# A minibinder against a Micrococcales sigma factor

A tryptophan near the end of a helix, with a valine on one side and an aspartate on the other, is the most distinctive residue of this site. It belongs to the target, a sigma-70 family RNA polymerase sigma factor from Micrococcales.

Target sequence: MAPRLPEPHQRAGAVTPAPLETSTTTNTDAAFEDSARALAPALLGYFVRRVDPVEDAADCVSETLLVLWRQRDRLPASADEQRAWSFGVAKGVLANYRRGKVRRGALSEKLRAGLMREPSPGQQGDYEVLTSLAGLRQKDRELVMLIVWDGFGVTEAGALLGLSATAARTRYSRARKHLRASMEKQVG

Starting minibinder, 63 residues: MTLKEAAHILLEYWFFKNSDDPEMRKLAETGEIDDPEEISEAIKILEKEGINDASDIFLYLIS

Computed backbone of the complex, before any changes:
């Protein structure tokens, strides 16, 4: 029980302007809870599109939020920075998840399975989107998904993938051309 | 809500709602991904613009 925090000699020395401020600097646990609540749906969407089976997505979200909680004293000020920071953590969680699983192919298999099924009339547009995405290289597909579904700007999405701003713009421009051509070819 | 925001919301909703995976469809139905009121508003905004198809939404967003 003894969190004898006021024991300065434990702290070497000095005296301490002791860190009562742990509660003031981190006492915005309510602020973290608000941020986590705002981020959780976005994180869930990110993982559901990328893990197999889908029920593992909730565990990945929880793991991501736990990492963010441990780093909450470094919470960025703006919502955009918080989102990018959280997706950086999520990418690491996903990488660990994939190392514990059979080699990747889960997203490709989901896209391929959707393509094997004949679309109903209300699903024709979804089929065209999935078919076009399946035609992209994995990194280009991920870049597009971060921008279109996860709401990042091109350079932010590129940074999450280790691309320079110039490389991200070039790849996205080419990916857009291929997607447009692929989707127009399917109309028919 | 802007047209671009509506397009994002509805494309994400249809990605889950029209999936072959029942767990993804359930996520769309429970509102865990998107707010049902926002989805309703997004549909109305896109219908006004004549955008009724996931393909058209996607092409708009990548334009």

Every structure and change in binding here comes from computation, not measurement. Each step mutates the best binder so far, called the reference.

## Around target D126 and R49

Step 1 makes E23Q+A54Q, in binder helices 2 and 4. The starting design has no dependable placement on the target, so its contacts are unknown. With these mutations, its predicted hold stays about the same. The placement remains uncertain, and the start remains the reference.

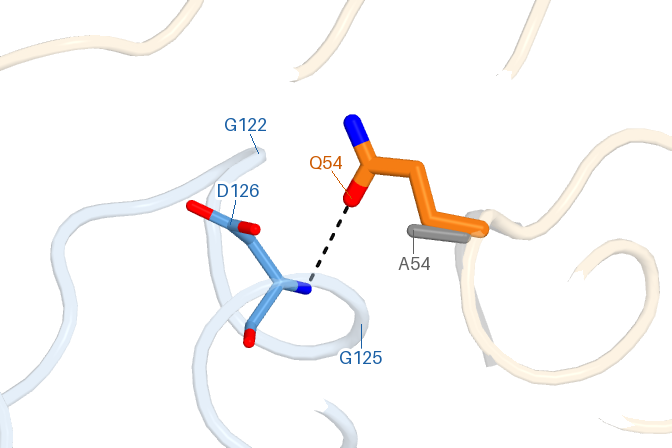
A54Q near target G122, G125 and D126, with the old side chain gray, the new one orange and target residues blue. Dashes in these pictures mark polar contacts in a single prediction; only those that persist from model to model count as bonds in the text.

Step 2, D20G+I62K, changes a loop aspartate and a helix 4 isoleucine, neither with known partners. The pair likely disfavors complex formation. There is still no trustworthy pose to explain why.

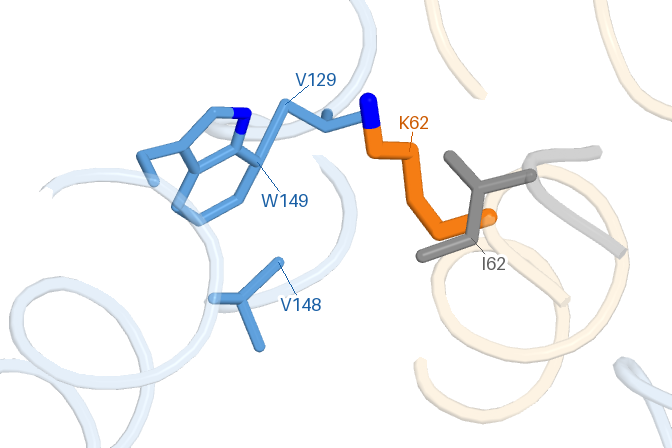
I62K near target V129, V148 and W149, with the old binder overlaid on the new pose.

Step 3 examines E12N+A54S, in helices 1 and 4 of the same unplaced binder. Predicted binding is enhanced, and this becomes the reference. A defined pose emerges: N12 hydrogen-bonds to target R49 and the W149 backbone, while S54 lies against target G125 and hydrogen-bonds to D126. Short polar groups plausibly anchor both helices, though neither mutation can be credited alone.

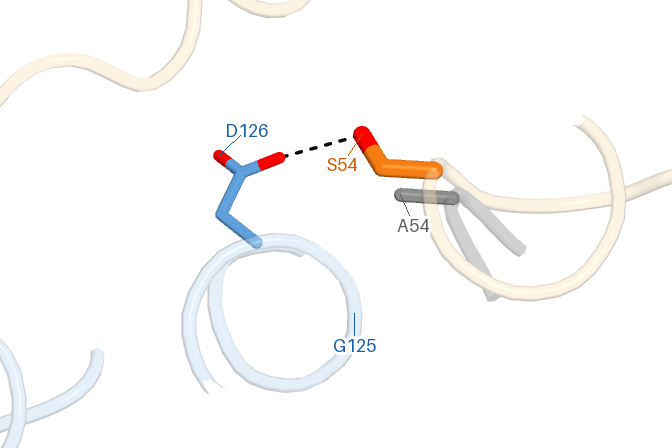
A54S beside target G125 and D126.

Step 4 makes W14F+F15Y in helix 1, where W14 grazes target D126 and F15 rests on target R49. Carrying both, the binder is predicted to interact more strongly than the reference, and replaces it. F14 remains peripheral, while Y15 contacts target K110 as well as R49. Tyrosine may suit these basic neighbors, but the smaller ring at 14 could also contribute. Binder E23 now lies near the like-charged target E55.

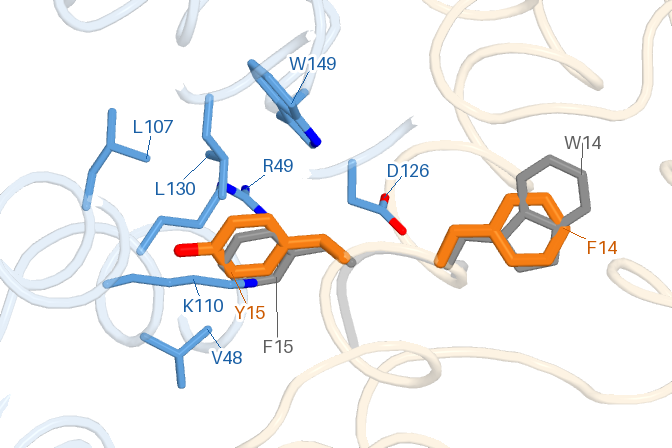
W14F+F15Y with target R49, K110, D126 and W149.

## The hydrophobic patch and its polar neighbors

Step 5 is H8S+L59K. H8 contacts target V148 and hydrogen-bonds to its backbone; L59 leans on target R180 and M183. Should both be changed, recognition is expected to deteriorate sharply. S8 hardly reaches V148, and K59 keeps only M183. Serine is probably too short for the bond, and lysine may be repelled by R180.

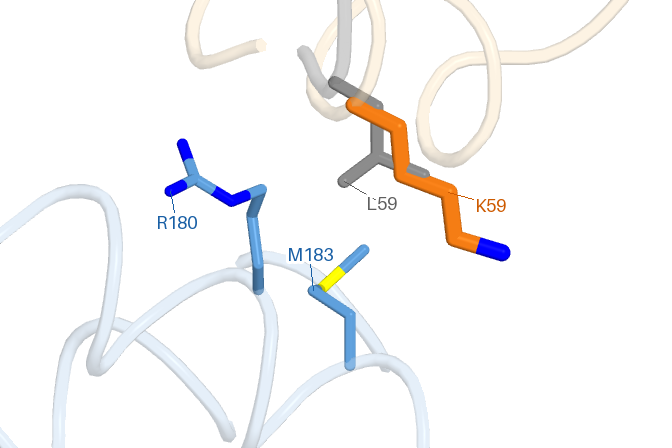
L59K beside target R180 and M183.

Step 6, E23D+F58W, alters the acid near target E55 and a phenylalanine nestled among target V129, V144, V148, W149, L179 and M183. Provided both are present, the modelled hold loosens greatly. D23 retains the charge conflict, and W58 trades target L179 for L133. The larger ring may fit this patch poorly.

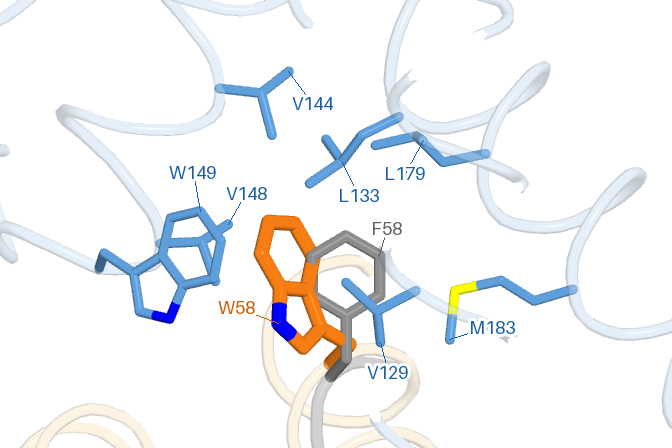
F58W among target V129, L133, W149, L179 and M183.

Step 7 makes N12W+L59M. In the reference, N12 hydrogen-bonds to target R49, and L59 meets target R180 and M183. The pair likely disfavors complex formation severely, and the binder can no longer be placed reliably. Replacing a small hydrogen-bonding amide with an indole is a reasonable suspect, but no contacts confirm it.

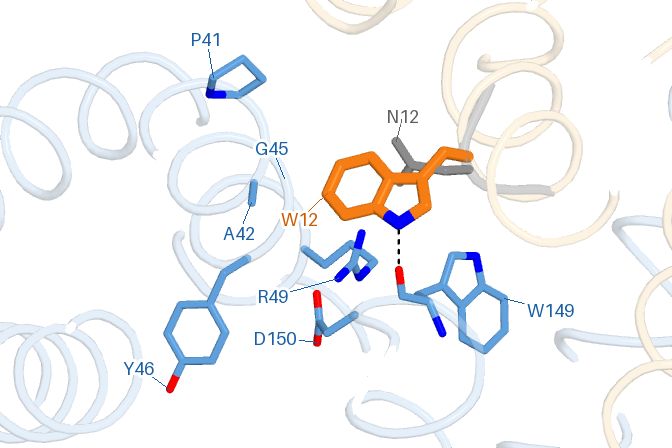
N12W near target G45, R49, W149 and D150.

Step 8 examines N18Q+S55G. N18 hydrogen-bonds to target D126 and, through its backbone, Q123; S55 sits on target G125. Computed binding is diminished. Q18 loses the D126 bond, G55 makes only glancing contacts, and binder Y15 leaves target K110. The amide's reach may matter, and glycine may also destabilize helix 4.

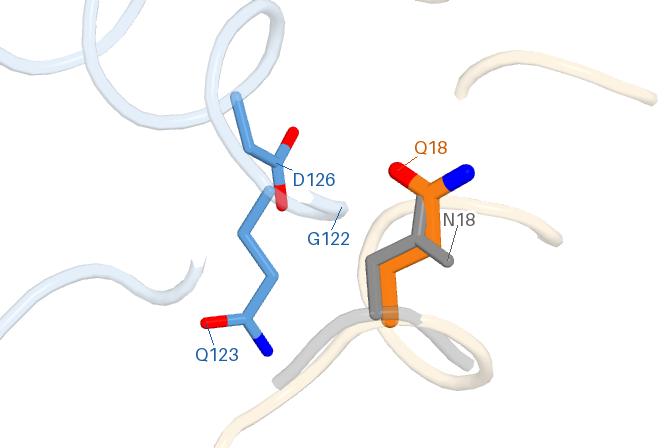
N18Q near target G122, Q123 and D126.

Step 9 is D20N+F58W. D20 forms a salt bridge with target R117 and a hydrogen bond with Q123, while F58 occupies the hydrophobic patch. This binder's predicted interaction is weaker than that of the reference. Neutral N20 loses both bonds, and W58 again exchanges target L179 for L133. Either change could account for the loss.

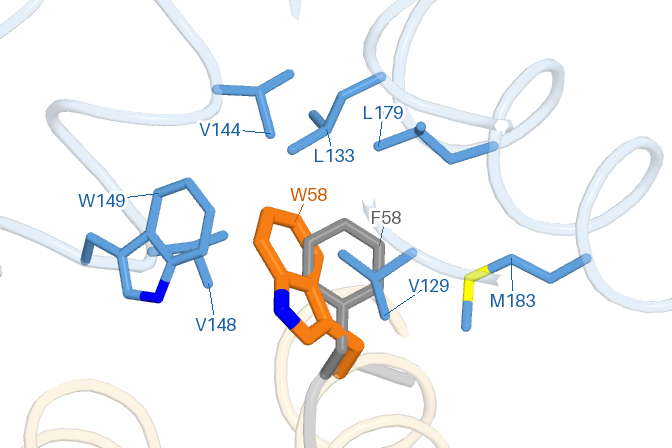
F58W with target L133, V144, V148 and L179.

Step 10, M24Y+F58V, changes the same phenylalanine and a methionine lying on target V48 and V54. Should these mutations be made, recognition is expected to deteriorate. Y24 keeps only V54, and V58 loses target V144, V148 and L179. Valine seems too small to span the patch.

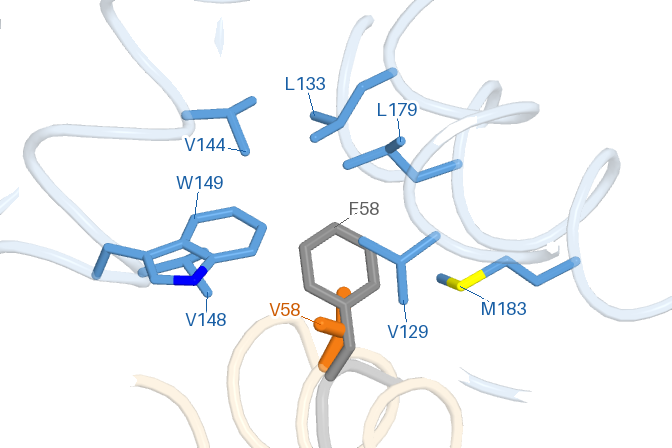
F58V among target V129, V144, V148, W149 and L179.

Step 11 makes L11I+F58I, at two residues that both touch target W149. With the pair present, the predicted hold loosens. I11 adds target V148 and a backbone hydrogen bond to W149, but I58 loses the same partners as valine did. Phenylalanine appears to fit better than larger or smaller side chains, although each replacement comes with another mutation.

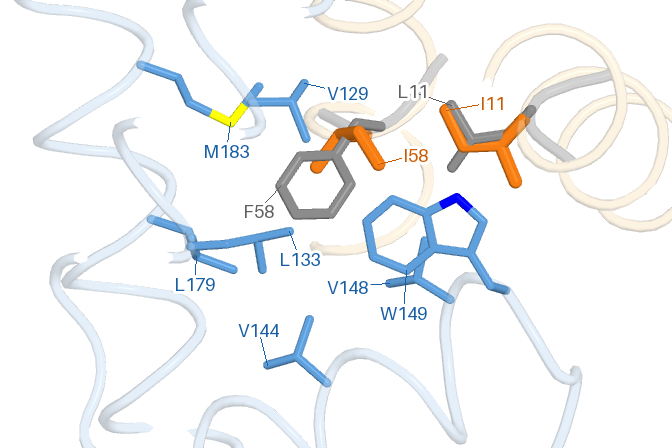
L11I+F58I around target V129, V148, W149 and M183.

## The backbone at target V148 and W149

Step 12 makes H8N alone, replacing the histidine that contacts target V148 and bonds to its backbone. The mutation likely favors complex formation, and joins the reference. N8 hydrogen-bonds to the backbones of both V148 and W149, and binder N12 also engages W149. The compact amide seems to match this stretch of main chain well enough to outweigh lost backbone bonds from binder I62 and S63 to target R180 and R176.

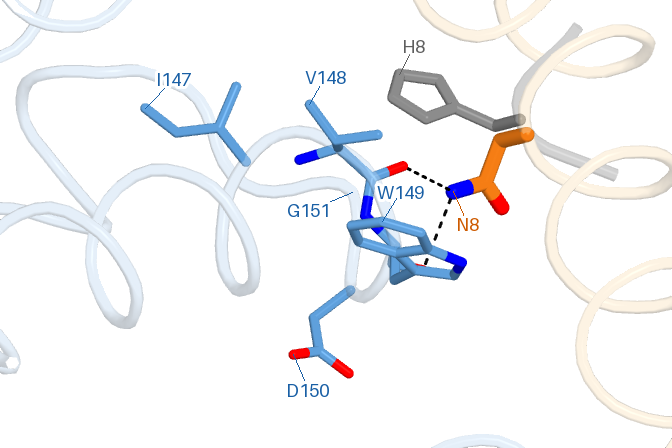
H8N beside target V148, W149 and D150.

## The acidic face at target D126 and E128

Step 13 examines N18Y+S54R, replacing two residues that hydrogen-bond to target D126. Predicted binding is greatly diminished. Y18 keeps only its backbone bond to target Q123; R54 touches D126 but bonds to the target G122 backbone instead. Losing both bonds to D126 is the probable cost, despite arginine's complementary charge.

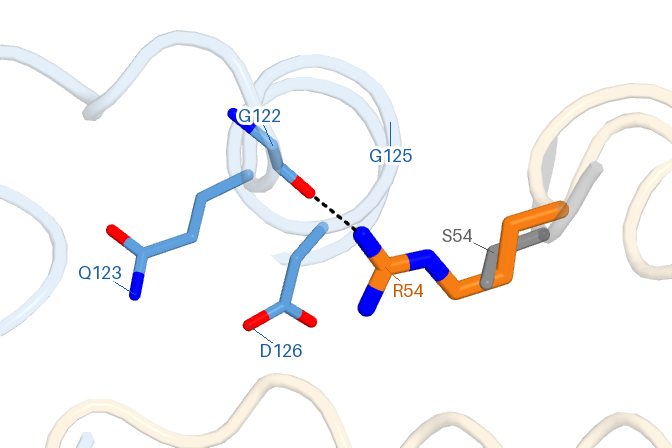
S54R near target G122, G125 and D126.

Step 14 is D35P+S55K. Loop residue D35 has no consistent target contact, and S55 rests on target G125. Carrying both mutations, the binder forms a stronger modelled interaction and becomes the reference. K55 lies along target E128 and M183 and makes a salt bridge with E128. That is the visible explanation, though P35, still away from the target, might help by stiffening its loop.

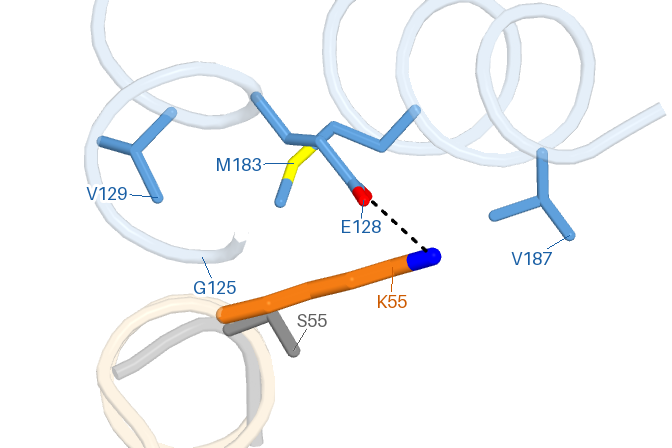
S55K with target G125, E128 and M183.

## The flanks, from target E55 to R176

Step 15 makes L11A+E32Q, where L11 contacts target W149 and E32 skims target P41 and L44. With these made, recognition is expected to continue essentially unaltered, so the reference stays. A11 makes a backbone hydrogen bond to W149, binder N12 settles against that tryptophan, and Q32 remains marginal. The new contacts may compensate for the missing leucine.

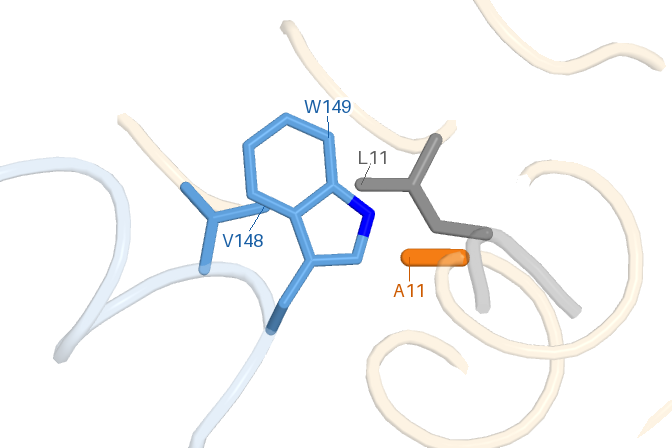
L11A beside target V148 and W149.

Step 16 is E23M+L61D. E23 lies against target V54 and E55, and L61 against target V148. Provided both mutations are present, the computed hold loosens markedly. M23 keeps its contacts without the repulsion, but D61 scarcely reaches V148, and binder F58 loses target V144. A carboxylate beside the hydrophobic patch probably outweighs any relief at 23.

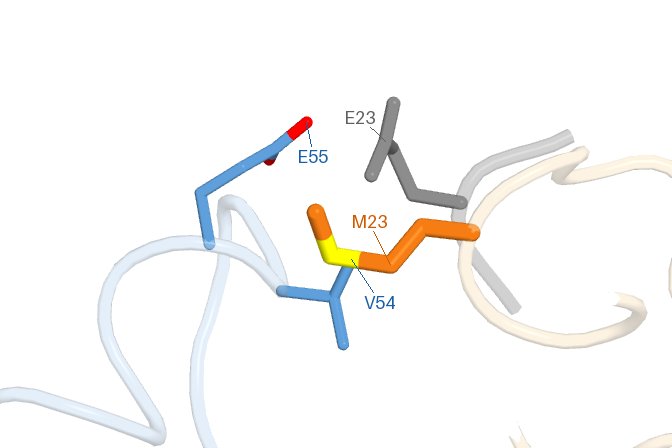
E23M beside target V54 and E55.

Step 17, L59M+L61K, replaces leucines resting on target M183 and V148, respectively. The pair likely disfavors complex formation. M59 adds target R180 and K61 still reaches V148, so these contacts do not explain the result. Binder S54 does lose packing against target D126, and partly burying a charge at 61 may be costly.

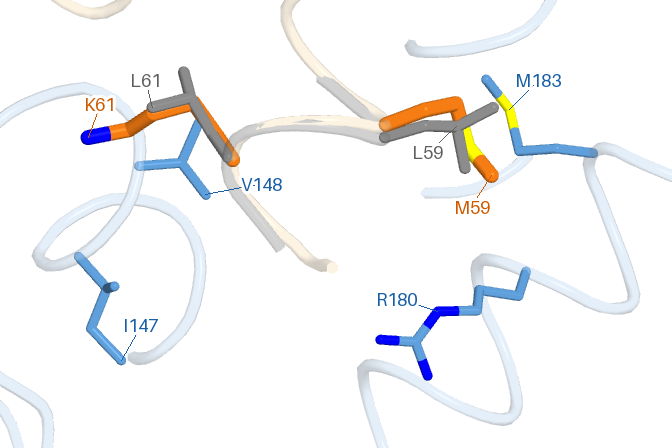
L59M+L61K near target V148, R180 and M183.

Step 18 examines F14W+I62V. F14 brushes target D126, while I62 contacts target R176 and L179 and bonds to R176 through its backbone. Predicted binding is strongly diminished. W14 stays peripheral, and V62 loses the bond and retains only faint contacts. Shortening 62 may unseat the end of helix 4, though restoring tryptophan at 14 could share the blame.

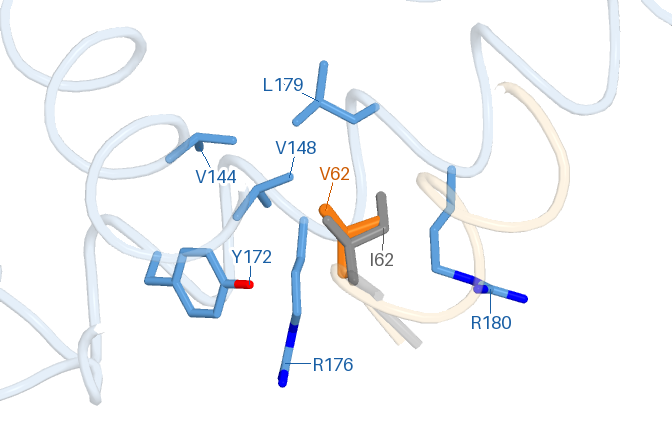
I62V near target Y172, R176, L179 and R180.

## What this target wants

The best design comes from step 14 and carries H8N+N12 in place of the original histidine and glutamate, together with W14F+F15Y+D35P+A54S+S55K. It is predicted to bind far better than the start, with a well-defined interface.

Final sequence: MTLKEAANILLNYFYFKNSDDPEMRKLAETGEIDPPEEISEAIKILEKEGINDSKDIFLYLIS

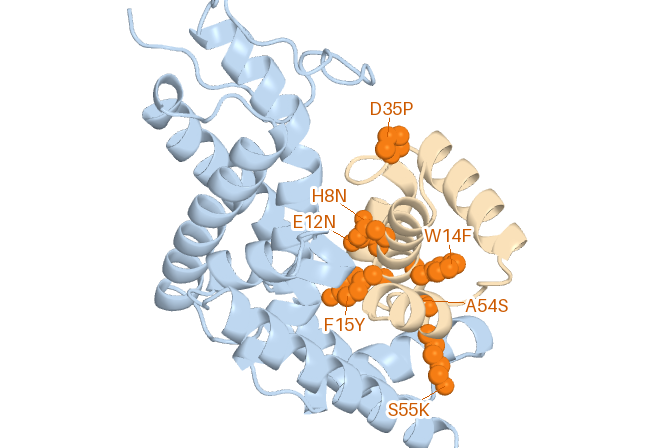
The final complex, with the target pale blue, the binder pale orange and side chains that differ from the start as orange spheres.

The predictions favor a hydrophobic face on binder helix 4: phenylalanine at 58 spanning the patch around target W149, leucines at 59 and 61, and isoleucine at 62. Around it they favor short hydrogen-bonding side chains, with N8 and N12 addressing the target's V148–W149 backbone and R49, and N18 and S54 sharing target D126. Farther out, binder D20 and K55 pair with target R117 and E128, and Y15 lies against target R49, K110 and W149. Binder positions 11 and 32 appear more tolerant.

The predictions argue against resizing 58, putting charge on the hydrophobic face, shortening 62, or placing bulky residues at 12, 18 and 54. Only H8N is tested alone, so the other preferences remain inferences from paired mutations.